Substitutions in an antibody Fv against a Frankiaceae thioredoxin

The target is a thioredoxin from Frankiaceae. Its site spans a partly hydrophobic helical surface edged with aspartates, a neighbouring loop and strand, and the C-terminus.

Target sequence: MSSTPSPAGVVTAPAGQVVTVTDRSFADLVLDSQVPVLVDFWAEWCPPCRMMAPVLDRIAADYAGRLVVASLNCDEQPQTARTYGVLAMPTFKIFRGGEPVASVVGARSGAAMRKLLDEHL

Starting Fv: VH: QVQLEQSGAEVKKPGSSVKVSCKASGPDSNTYFISWVRQAPGQGLEWMGRIHPFFDKKNYAQKFQGRVTFTADKSTATSYMELRSLKSEDTAVYYCARPGDIEAPLSLDVWGLGTTVTVSS VL: DIVMTQSPLSLPVIPGEPASISCRSSQSLLYSNGQNLLDWYLQKPGQSPQLLIYLASNRASGVPDRFSGSGSGTDFTLTISRVEAEDVGVYYCLQTKNIHNITFGGGTKLEIK

A model of the two together, with the target as the first chain:
């Protein structure tokens, strides 16, 4: 397991793995990304959220270099969840250039998720 | 609906600093990056950088690093651009701008009216 | 940095005639999703810039359909099919591929003969 530090001291997660983000790290890991970021807004009480974890792991691996996959626990990171109006779990938002460009609610198949991603990458 | 209101014209001496304000109106005003763009008389547009008011994330164009500071006051939805060590070539109109609700998150759809800064001895 | 070069510098036109403005980038603006990260802006005399075209070919809200954008990669064109007097001003292209340093072209002044 390895991580590649960014220039100027910014720490990034290993390529091809889902990166955990927090209210504190969101700007550096999501808003500052030169590639699109898929953010999974989830909560522990959400069984469909847990079902998406292996799907997102595979997407992170397959889209390495073209997409960052980020995971945000809404109960632990309430500032970011509120900022983007996350009311239901799971919510997936695609960020590009620091702005949300797509938002979908609910678990879905890996194929459906890849179709959505390919429209926005 | 979304408007960017800028502070009034300034006349400054060389060596001083100027701080231009940009107040955003409308919903979610703290959740979009605010870009700063300047235009010297008879010259083209020059991007200076941007700030995300909620996360305090900043990107400065290389030319302005070390001389410009962006800040934001979330309670008033107001962003600020401060340019230090003013020279006569800093005489320009300074604009704030932000993305709109379109599929192009870096496209500057909403513009302030500009703030004229004149640097003369 | 991505350098944006516009031509011509000045474009005198007769109302009712077509006009074309060229923008070239030092690097490809083609993004992985097939979009070209290139905008066009118009600054009318005494006004703030306004977005005309985003993502190379999409008209912003309220922009007349006589304005169209085309091109890909490093070569882009803004076309006005029939110039009207209200179209006078300076046209700028903007690359948005480098989110840490977006850069404008030098501008093309469109004026009535």
């Amino acid at each position: 397991m390895s991580s590649t530090p960014s220039p100027a001291g910014v720490v990034t997660a290993p390529a091809g793995q889902v990166v955990t983000v927090t209210d504190r790290s969101f700007a550096d890991l999501v808003l500052d990304s030169q590639v699109p970021v898929l953010v999974d807004f989830w909560a522990e009480w959400c069984p469909p959220c847990r079902m998406m974890a292996p799907v997102l792991d595979r997407i992170a691996a397959d889209y390495a270099g073209r997409l960052v996959v980020a995971s945000l626990n809404c109960d632990e990171q309430p500032q970011t969840a509120r900022t983007y109006g996350v009311l239901a779990m799971p919510t997936f938002k695609i960020f590009r250039g620091g702005e949300p460009v797509a938002s979908v609610v609910g678990a879905r198949s890996g194929a459906a998720m890849r179709k959505l991603l390919d429209e926005h990458l | 609906q979304v408007q960017l209101e800028q502070s009034g014209a300034e006349v400054k001496k060389p060596g001083s600093s100027v701080k231009v304000s940009c107040k955003a109106s409308g919903p979610d005003s703290n959740t979009y990056f605010i870009s700063w763009v300047r235009q010297a008389p008879g010259q083209g547009l020059e991007w200076m950088g941007r700030i995300h008011p909620f996360f305090d994330k900043k990107n400065y164009a290389q030319k302005f690093q070390g001389r410009v500071t962006f800040t934001a006051d979330k309670s008033t939805a107001t962003s600020y651009m401060e340019l230090r060590s003013l020279k006569s070539e800093d005489t320009a109109v300074y604009y704030c701008a932000r993305p709109g609700d379109i599929e192009a998150p870096l496209s500057l759809d909403v513009w302030g009216l500009g703030t004229t800064v004149t640097v003369s001895s | 940095d991505i350098v944006m070069t516009q031509s011509p510098l000045s474009l005198p036109v007769i109302p009712g005639e077509p006009a074309s403005i060229s923008c070239r980038s030092s690097q490809s603006l083609l993004y992985s999703n097939g979009q070209n990260l290139l905008d066009w802006y118009l600054q009318k005399p005494g006004q703030s810039p306004q977005l005309l075209i985003y993502l190379a070919s999409n008209r912003a809200s309220g922009v007349p359909d006589r304005f169209s954008g085309s091109g890909s990669g490093t070569d882009f064109t803004l076309t006005i099919s029939r110039v009207e007097a209200e179209d006078v001003g300076v046209y700028y292209c903007l690359q948005t591929k480098n989110i840490h340093n977006i850069t404008f072209g030098g501008g093309t002044k469109l004026e009535i003969k």

Nothing here is measured: structures and binding outcomes are all computational predictions. Numbering runs sequentially along each chain, and heavy-chain and light-chain residues belong to the binder. Each mutant is built on and compared with the reference, the best design so far, beginning with the starting Fv.

With arginine in place of heavy-chain Tyr32, the binder is predicted to far outperform the reference. The tyrosine, in CDR-H1, only grazes target Glu99, whereas arginine lies against it and forms a salt bridge. Pairing that charge probably explains the gain. This mutant becomes the reference.

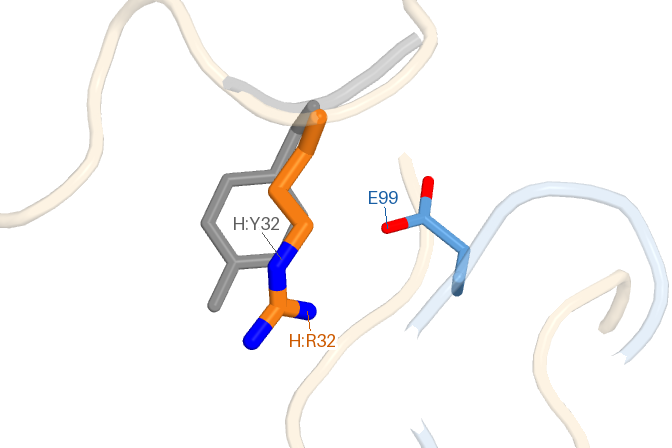
Arginine (orange) replaces heavy-chain Tyr32 (gray) beside target Glu99 (blue). These views use one predicted model apiece and draw its polar contacts as dashes; some don't hold up in repeat predictions, and the text doesn't count them.

Today's mutant has leucine in place of heavy-chain Asn59. Predicted call: greatly reduces binding. The CDR-H2 asparagine hydrogen-bonds to target Asp32, which leucine cannot do, and light-chain Ile99 also loses its backbone hydrogen bond to target Gln34. A nonpolar side chain seems poorly suited to this acidic edge. Asn59 stays.

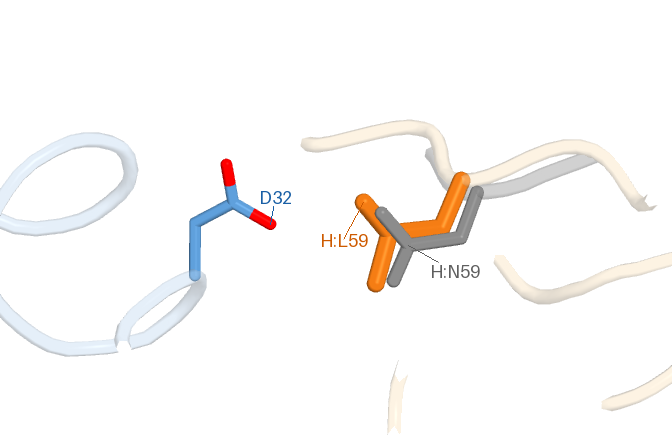
Leucine replaces heavy-chain Asn59 near target Asp32.

Swapping in glutamate for heavy-chain Ile102 and arginine for light-chain His100 is expected to make a stronger binder. In CDR-H3, glutamate rests on target Ala102, where isoleucine has no lasting contact. In CDR-L3, arginine still touches target Asp32 but trades histidine's hydrogen bonds with it for bonds to the backbone of target Leu31 and Ser33. The binder shifts position: heavy-chain Thr31 meets target Tyr84, while heavy-chain Asn59 loses its bond to Asp32, which thus appears dispensable in this pose. Neither substitution can take sole credit, and both enter the reference.

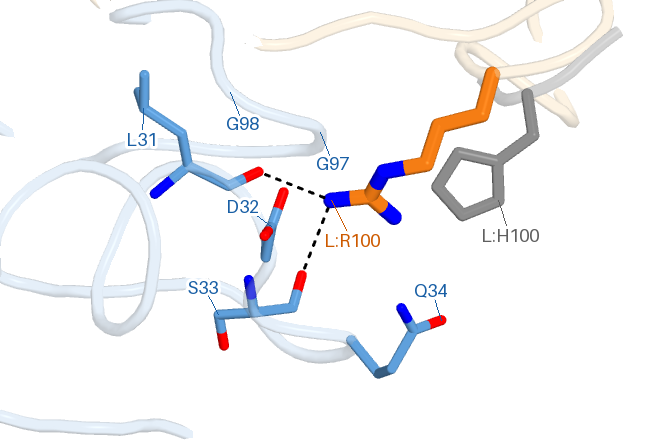
Arginine replaces light-chain His100 near target Leu31, Asp32 and Ser33, with the old binder laid onto the new pose.

Tryptophan in place of heavy-chain Phe33, with tyrosine in place of light-chain Ile99, is worth a look because it sharply impairs predicted binding. In CDR-H1, tryptophan still covers target Gly98 and Glu99, but a hydrogen bond to the Gly98 backbone replaces the one from the binder's backbone to Glu99. The CDR-L3 tyrosine stays on target Gly97 and adds bonds to the backbone of target Asp32 and Ser33. Heavy-chain Thr31 and His52 both lose target Tyr84, so the added bulk may unseat neighbouring contacts. Neither is kept.

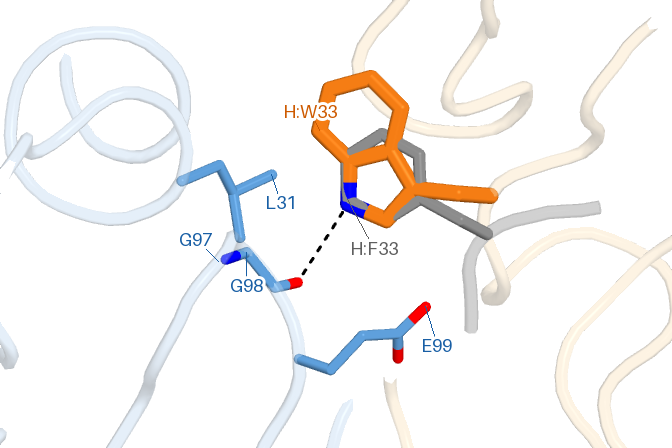
Tryptophan replaces heavy-chain Phe33 beside target Gly98 and Glu99.

With tyrosine back in place of heavy-chain Arg32, the binder is predicted to fall far below the reference. Arginine's salt bridge to target Glu99 and contact with target Pro100 are given up, and the mutant cannot be placed reliably enough to read new contacts. The result supports a role for the charge pair, and Arg32 stays.

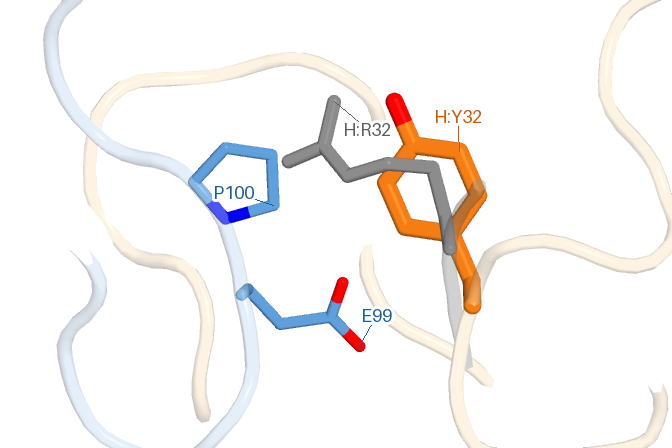
Tyrosine replaces heavy-chain Arg32, shown with target Glu99 and Pro100.

Next is asparagine in place of heavy-chain Phe33. Predicted call: much weaker binding. Asparagine keeps the backbone bond to target Glu99 and adds hydrogen bonds to that residue and the target Gly98 backbone, but loses the ring's packing on Gly98. Heavy-chain Arg50 and light-chain Arg100 also lose their bonds to the target backbone, although Arg100 gains a salt bridge to target Asp32. New polar contacts apparently cannot replace a ring lying over glycine. The reference stands.

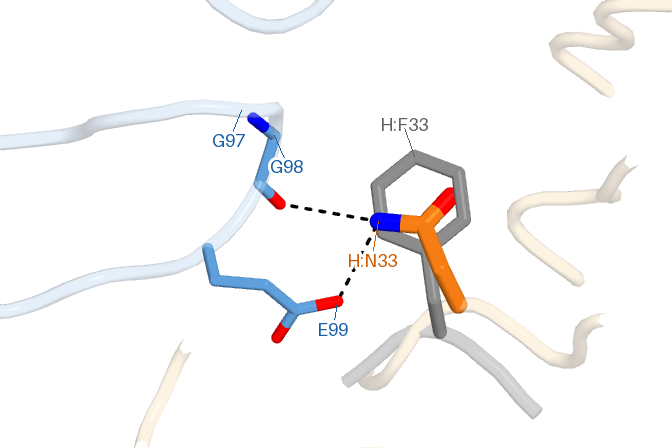
Asparagine replaces heavy-chain Phe33 beside target Gly97, Gly98 and Glu99.

Swapping in isoleucine for heavy-chain Phe33 and lysine for heavy-chain Pro105 is expected to leave a far weaker binder. In the reference, the ring covers target Gly98 and Glu99, and the CDR-H3 proline sits on target Val101. Losing either fit could matter, but the mutant has no trustworthy pose to show which. Both are dropped.

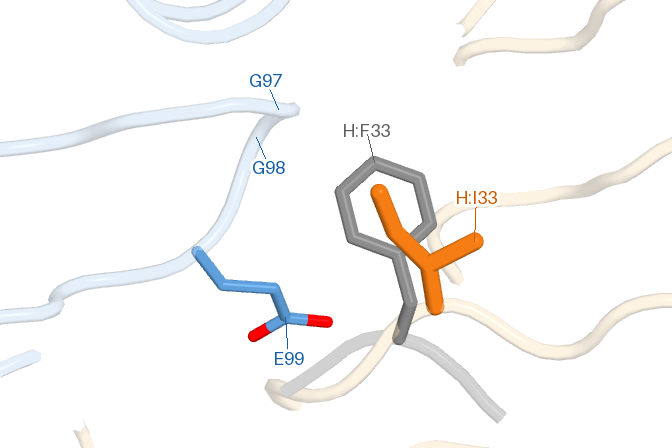
Isoleucine replaces heavy-chain Phe33, shown with target Gly97, Gly98 and Glu99.

Aspartate in place of heavy-chain Asn30, with tyrosine in place of heavy-chain Phe33, merits a note because it impairs modelled binding. Aspartate loses the CDR-H1 asparagine's faint contact with target Thr83, while tyrosine reproduces phenylalanine's contacts. Heavy-chain Thr31 and His52 again let go of target Tyr84, a plausible cost that cannot be assigned to either substitution. The reference is unchanged.

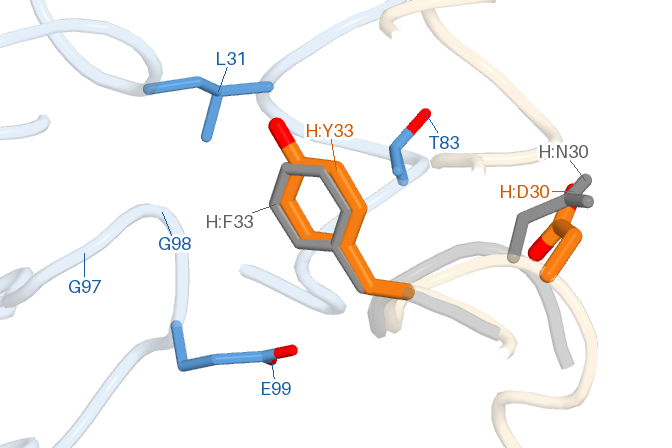
Aspartate and tyrosine replace heavy-chain Asn30 and Phe33, shown with target Thr83, Gly98 and Glu99.

With aspartate in place of heavy-chain Leu106 and arginine in place of light-chain Ile99, the binder is predicted to trail the reference by a wide margin. The CDR-H3 leucine rests on target Glu99 and the isoleucine on target Gly97. Aspartate might repel Glu99, but the mutant's placement is too uncertain to tell. Neither carries forward.

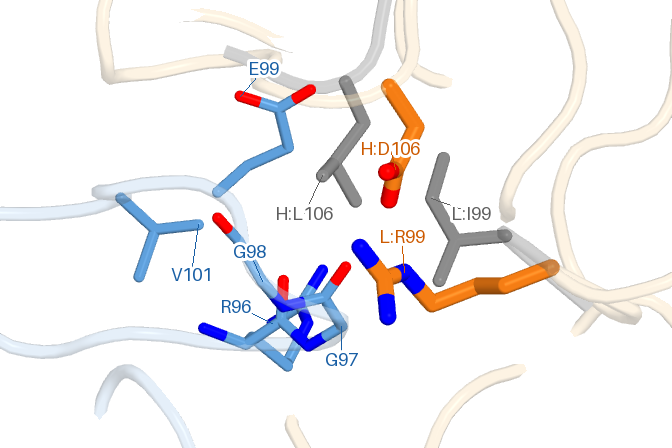
Aspartate replaces heavy-chain Leu106 and arginine replaces light-chain Ile99 near target Gly97 and Glu99, with the mutant laid onto the earlier pose.

Today's pair is leucine in place of light-chain Lys97 and valine in place of light-chain Ile99. Predicted call: essentially no change in binding. The CDR-L3 lysine has no persistent contact, and leucine bonds to target Arg96 only through its own backbone. Valine keeps isoleucine's contact with target Gly97, suggesting that a smaller aliphatic group suffices. The reference stays.

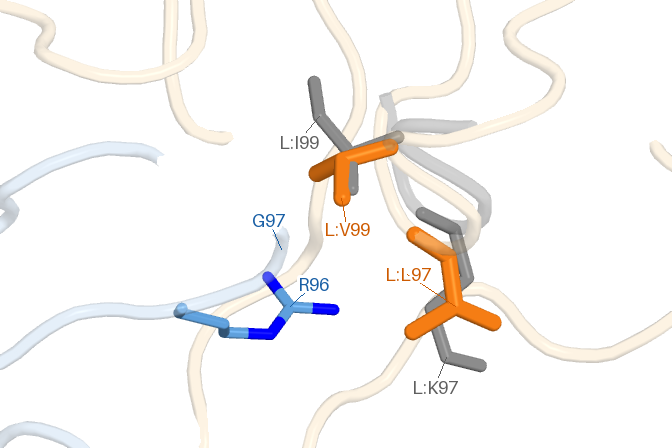
Leucine and valine replace light-chain Lys97 and Ile99 near target Arg96 and Gly97.

Swapping in alanine for heavy-chain Thr31 and arginine for heavy-chain Lys57 is expected to strengthen binding. In CDR-H1, alanine touches target Thr83 and Tyr84 as threonine does. In CDR-H2, arginine retains lysine's salt bridges to target Asp28 and Asp32. Its broad guanidinium group may span the carboxylates better, but such similar contacts do not explain the gain. Both substitutions join the reference.

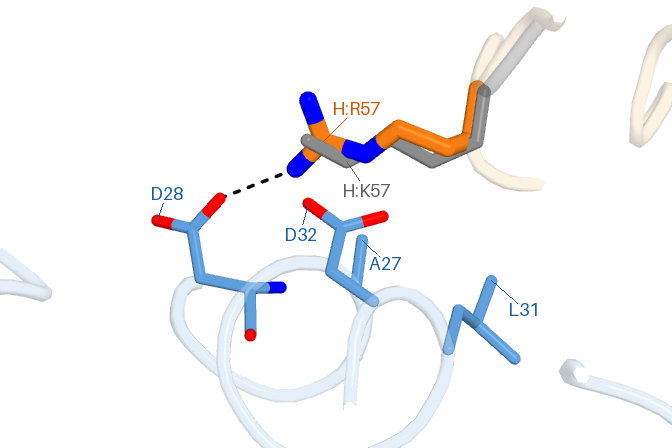
Arginine replaces heavy-chain Lys57 beside target Ala27, Asp28 and Asp32.

Histidine in place of heavy-chain Arg32, with leucine in place of heavy-chain Phe54, is worth a look because it lowers predicted binding. Histidine offers target Glu99 a hydrogen bond instead of a salt bridge. In CDR-H2, leucine keeps the ring's contacts with target Gln79 and Thr83, though heavy-chain Phe55 loses target Thr80. The missing charge fits the earlier results at position 32, but leucine may contribute. Neither is retained.

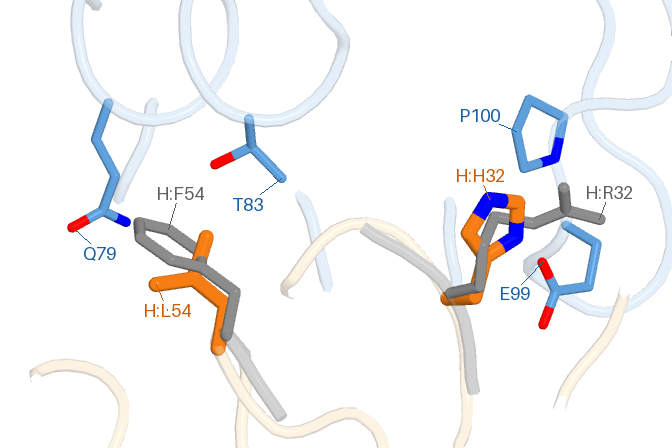
Histidine and leucine replace heavy-chain Arg32 and Phe54, shown with target Gln79, Thr83, Glu99 and Pro100.

With histidine in place of heavy-chain Pro99 and glutamate in place of light-chain Tyr31, the binder is computed to underperform the reference. The CDR-H3 histidine presses on target Glu99, which proline only brushes. In CDR-L1, glutamate forms a salt bridge to target Arg96 but gives up tyrosine's packing on target Arg96 and Leu121. The lost aromatic surface may outweigh the new charge pair, or the proline may help shape its loop. The reference holds.

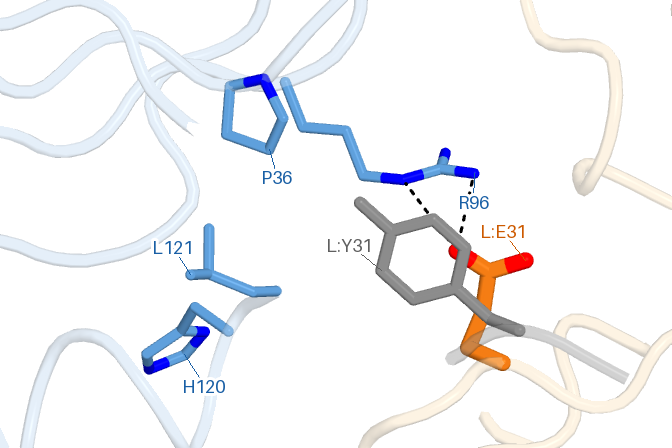
Glutamate replaces light-chain Tyr31 near target Arg96 and Leu121.

Next come tyrosine in place of heavy-chain Phe55 and methionine in place of light-chain Ser32. Predicted call: binding is about the same. The CDR-H2 ring remains among target Phe26, Ala27, Leu31 and Tyr84, and now hydrogen-bonds to target Thr80 instead of packing against it. In CDR-L1, methionine exchanges serine's bond to the target Leu121 backbone for packing on that residue. These look like even trades, and neither is adopted.

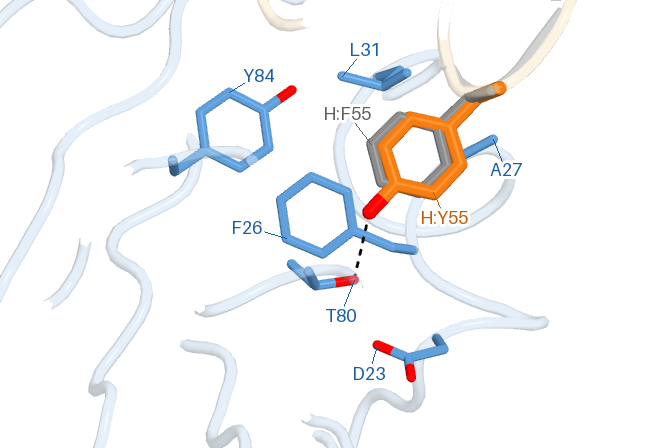
Tyrosine replaces heavy-chain Phe55 among target Phe26, Ala27, Leu31, Thr80 and Tyr84.

Swapping in proline for light-chain Ile99 is expected to leave a roughly equal binder. Proline preserves the contact with target Gly97 and also reaches target Arg96. As with valine, a compact nonpolar residue seems sufficient. Ile99 stays.

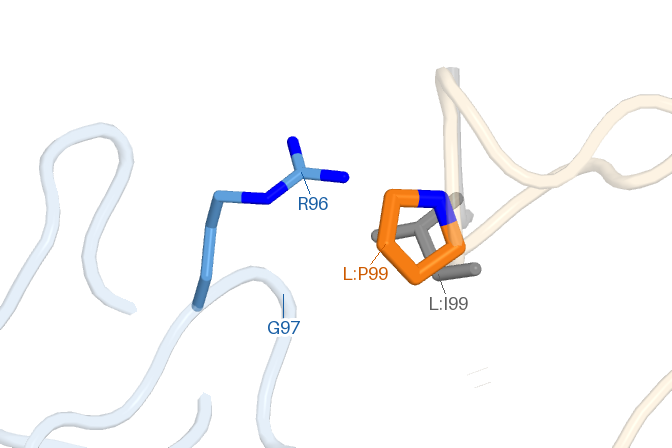
Proline replaces light-chain Ile99 beside target Arg96 and Gly97.

The best design overall carries heavy-chain Ala31, Arg32, Arg57 and Glu102 with light-chain Arg100. It has a confidently modelled interface and is predicted to bind far better than the starting Fv.

Final Fv: VH: QVQLEQSGAEVKKPGSSVKVSCKASGPDSNARFISWVRQAPGQGLEWMGRIHPFFDRKNYAQKFQGRVTFTADKSTATSYMELRSLKSEDTAVYYCARPGDEEAPLSLDVWGLGTTVTVSS VL: DIVMTQSPLSLPVIPGEPASISCRSSQSLLYSNGQNLLDWYLQKPGQSPQLLIYLASNRASGVPDRFSGSGSGTDFTLTISRVEAEDVGVYYCLQTKNIRNITFGGGTKLEIK

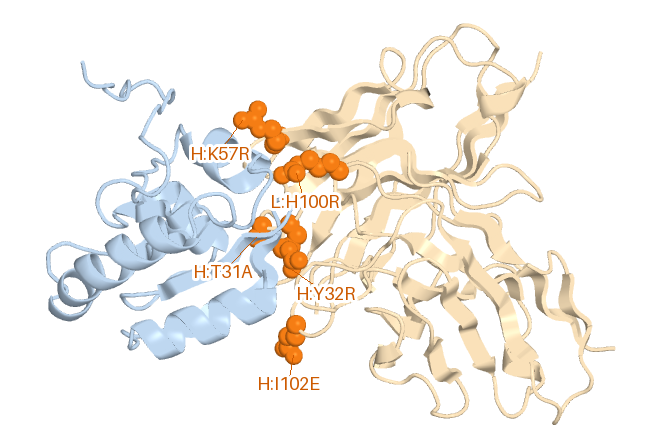
The final complex shows the target in pale blue and the binder in pale orange, with side chains that differ from the start as orange spheres.

The predictions favor positive charge facing this target's acids: arginine at heavy-chain 32 for target Glu99, the best-isolated gain, and a basic side chain at heavy-chain 57 for target Asp28 and Asp32. They favor phenylalanine at heavy-chain 33 over target Gly98, and phenylalanine or tyrosine at heavy-chain 55 against the helical patch, with heavy-chain Ala31 and His52 holding target Tyr84. On the light chain, the favored arrangement has Tyr31 against target Arg96 and Leu121, a modest nonpolar residue at 99, and Arg100 bonding to target backbone, though much of that evidence comes from paired substitutions.

The predictions discourage removing the charge of heavy-chain Arg32, replacing heavy-chain Phe33, or putting leucine at heavy-chain 59. Less certainly, they also disfavor charges at the nonpolar contacts made by heavy-chain Pro105 and Leu106 and light-chain Ile99. An added hydrogen bond or salt bridge does not reliably improve predicted binding when existing packing is lost.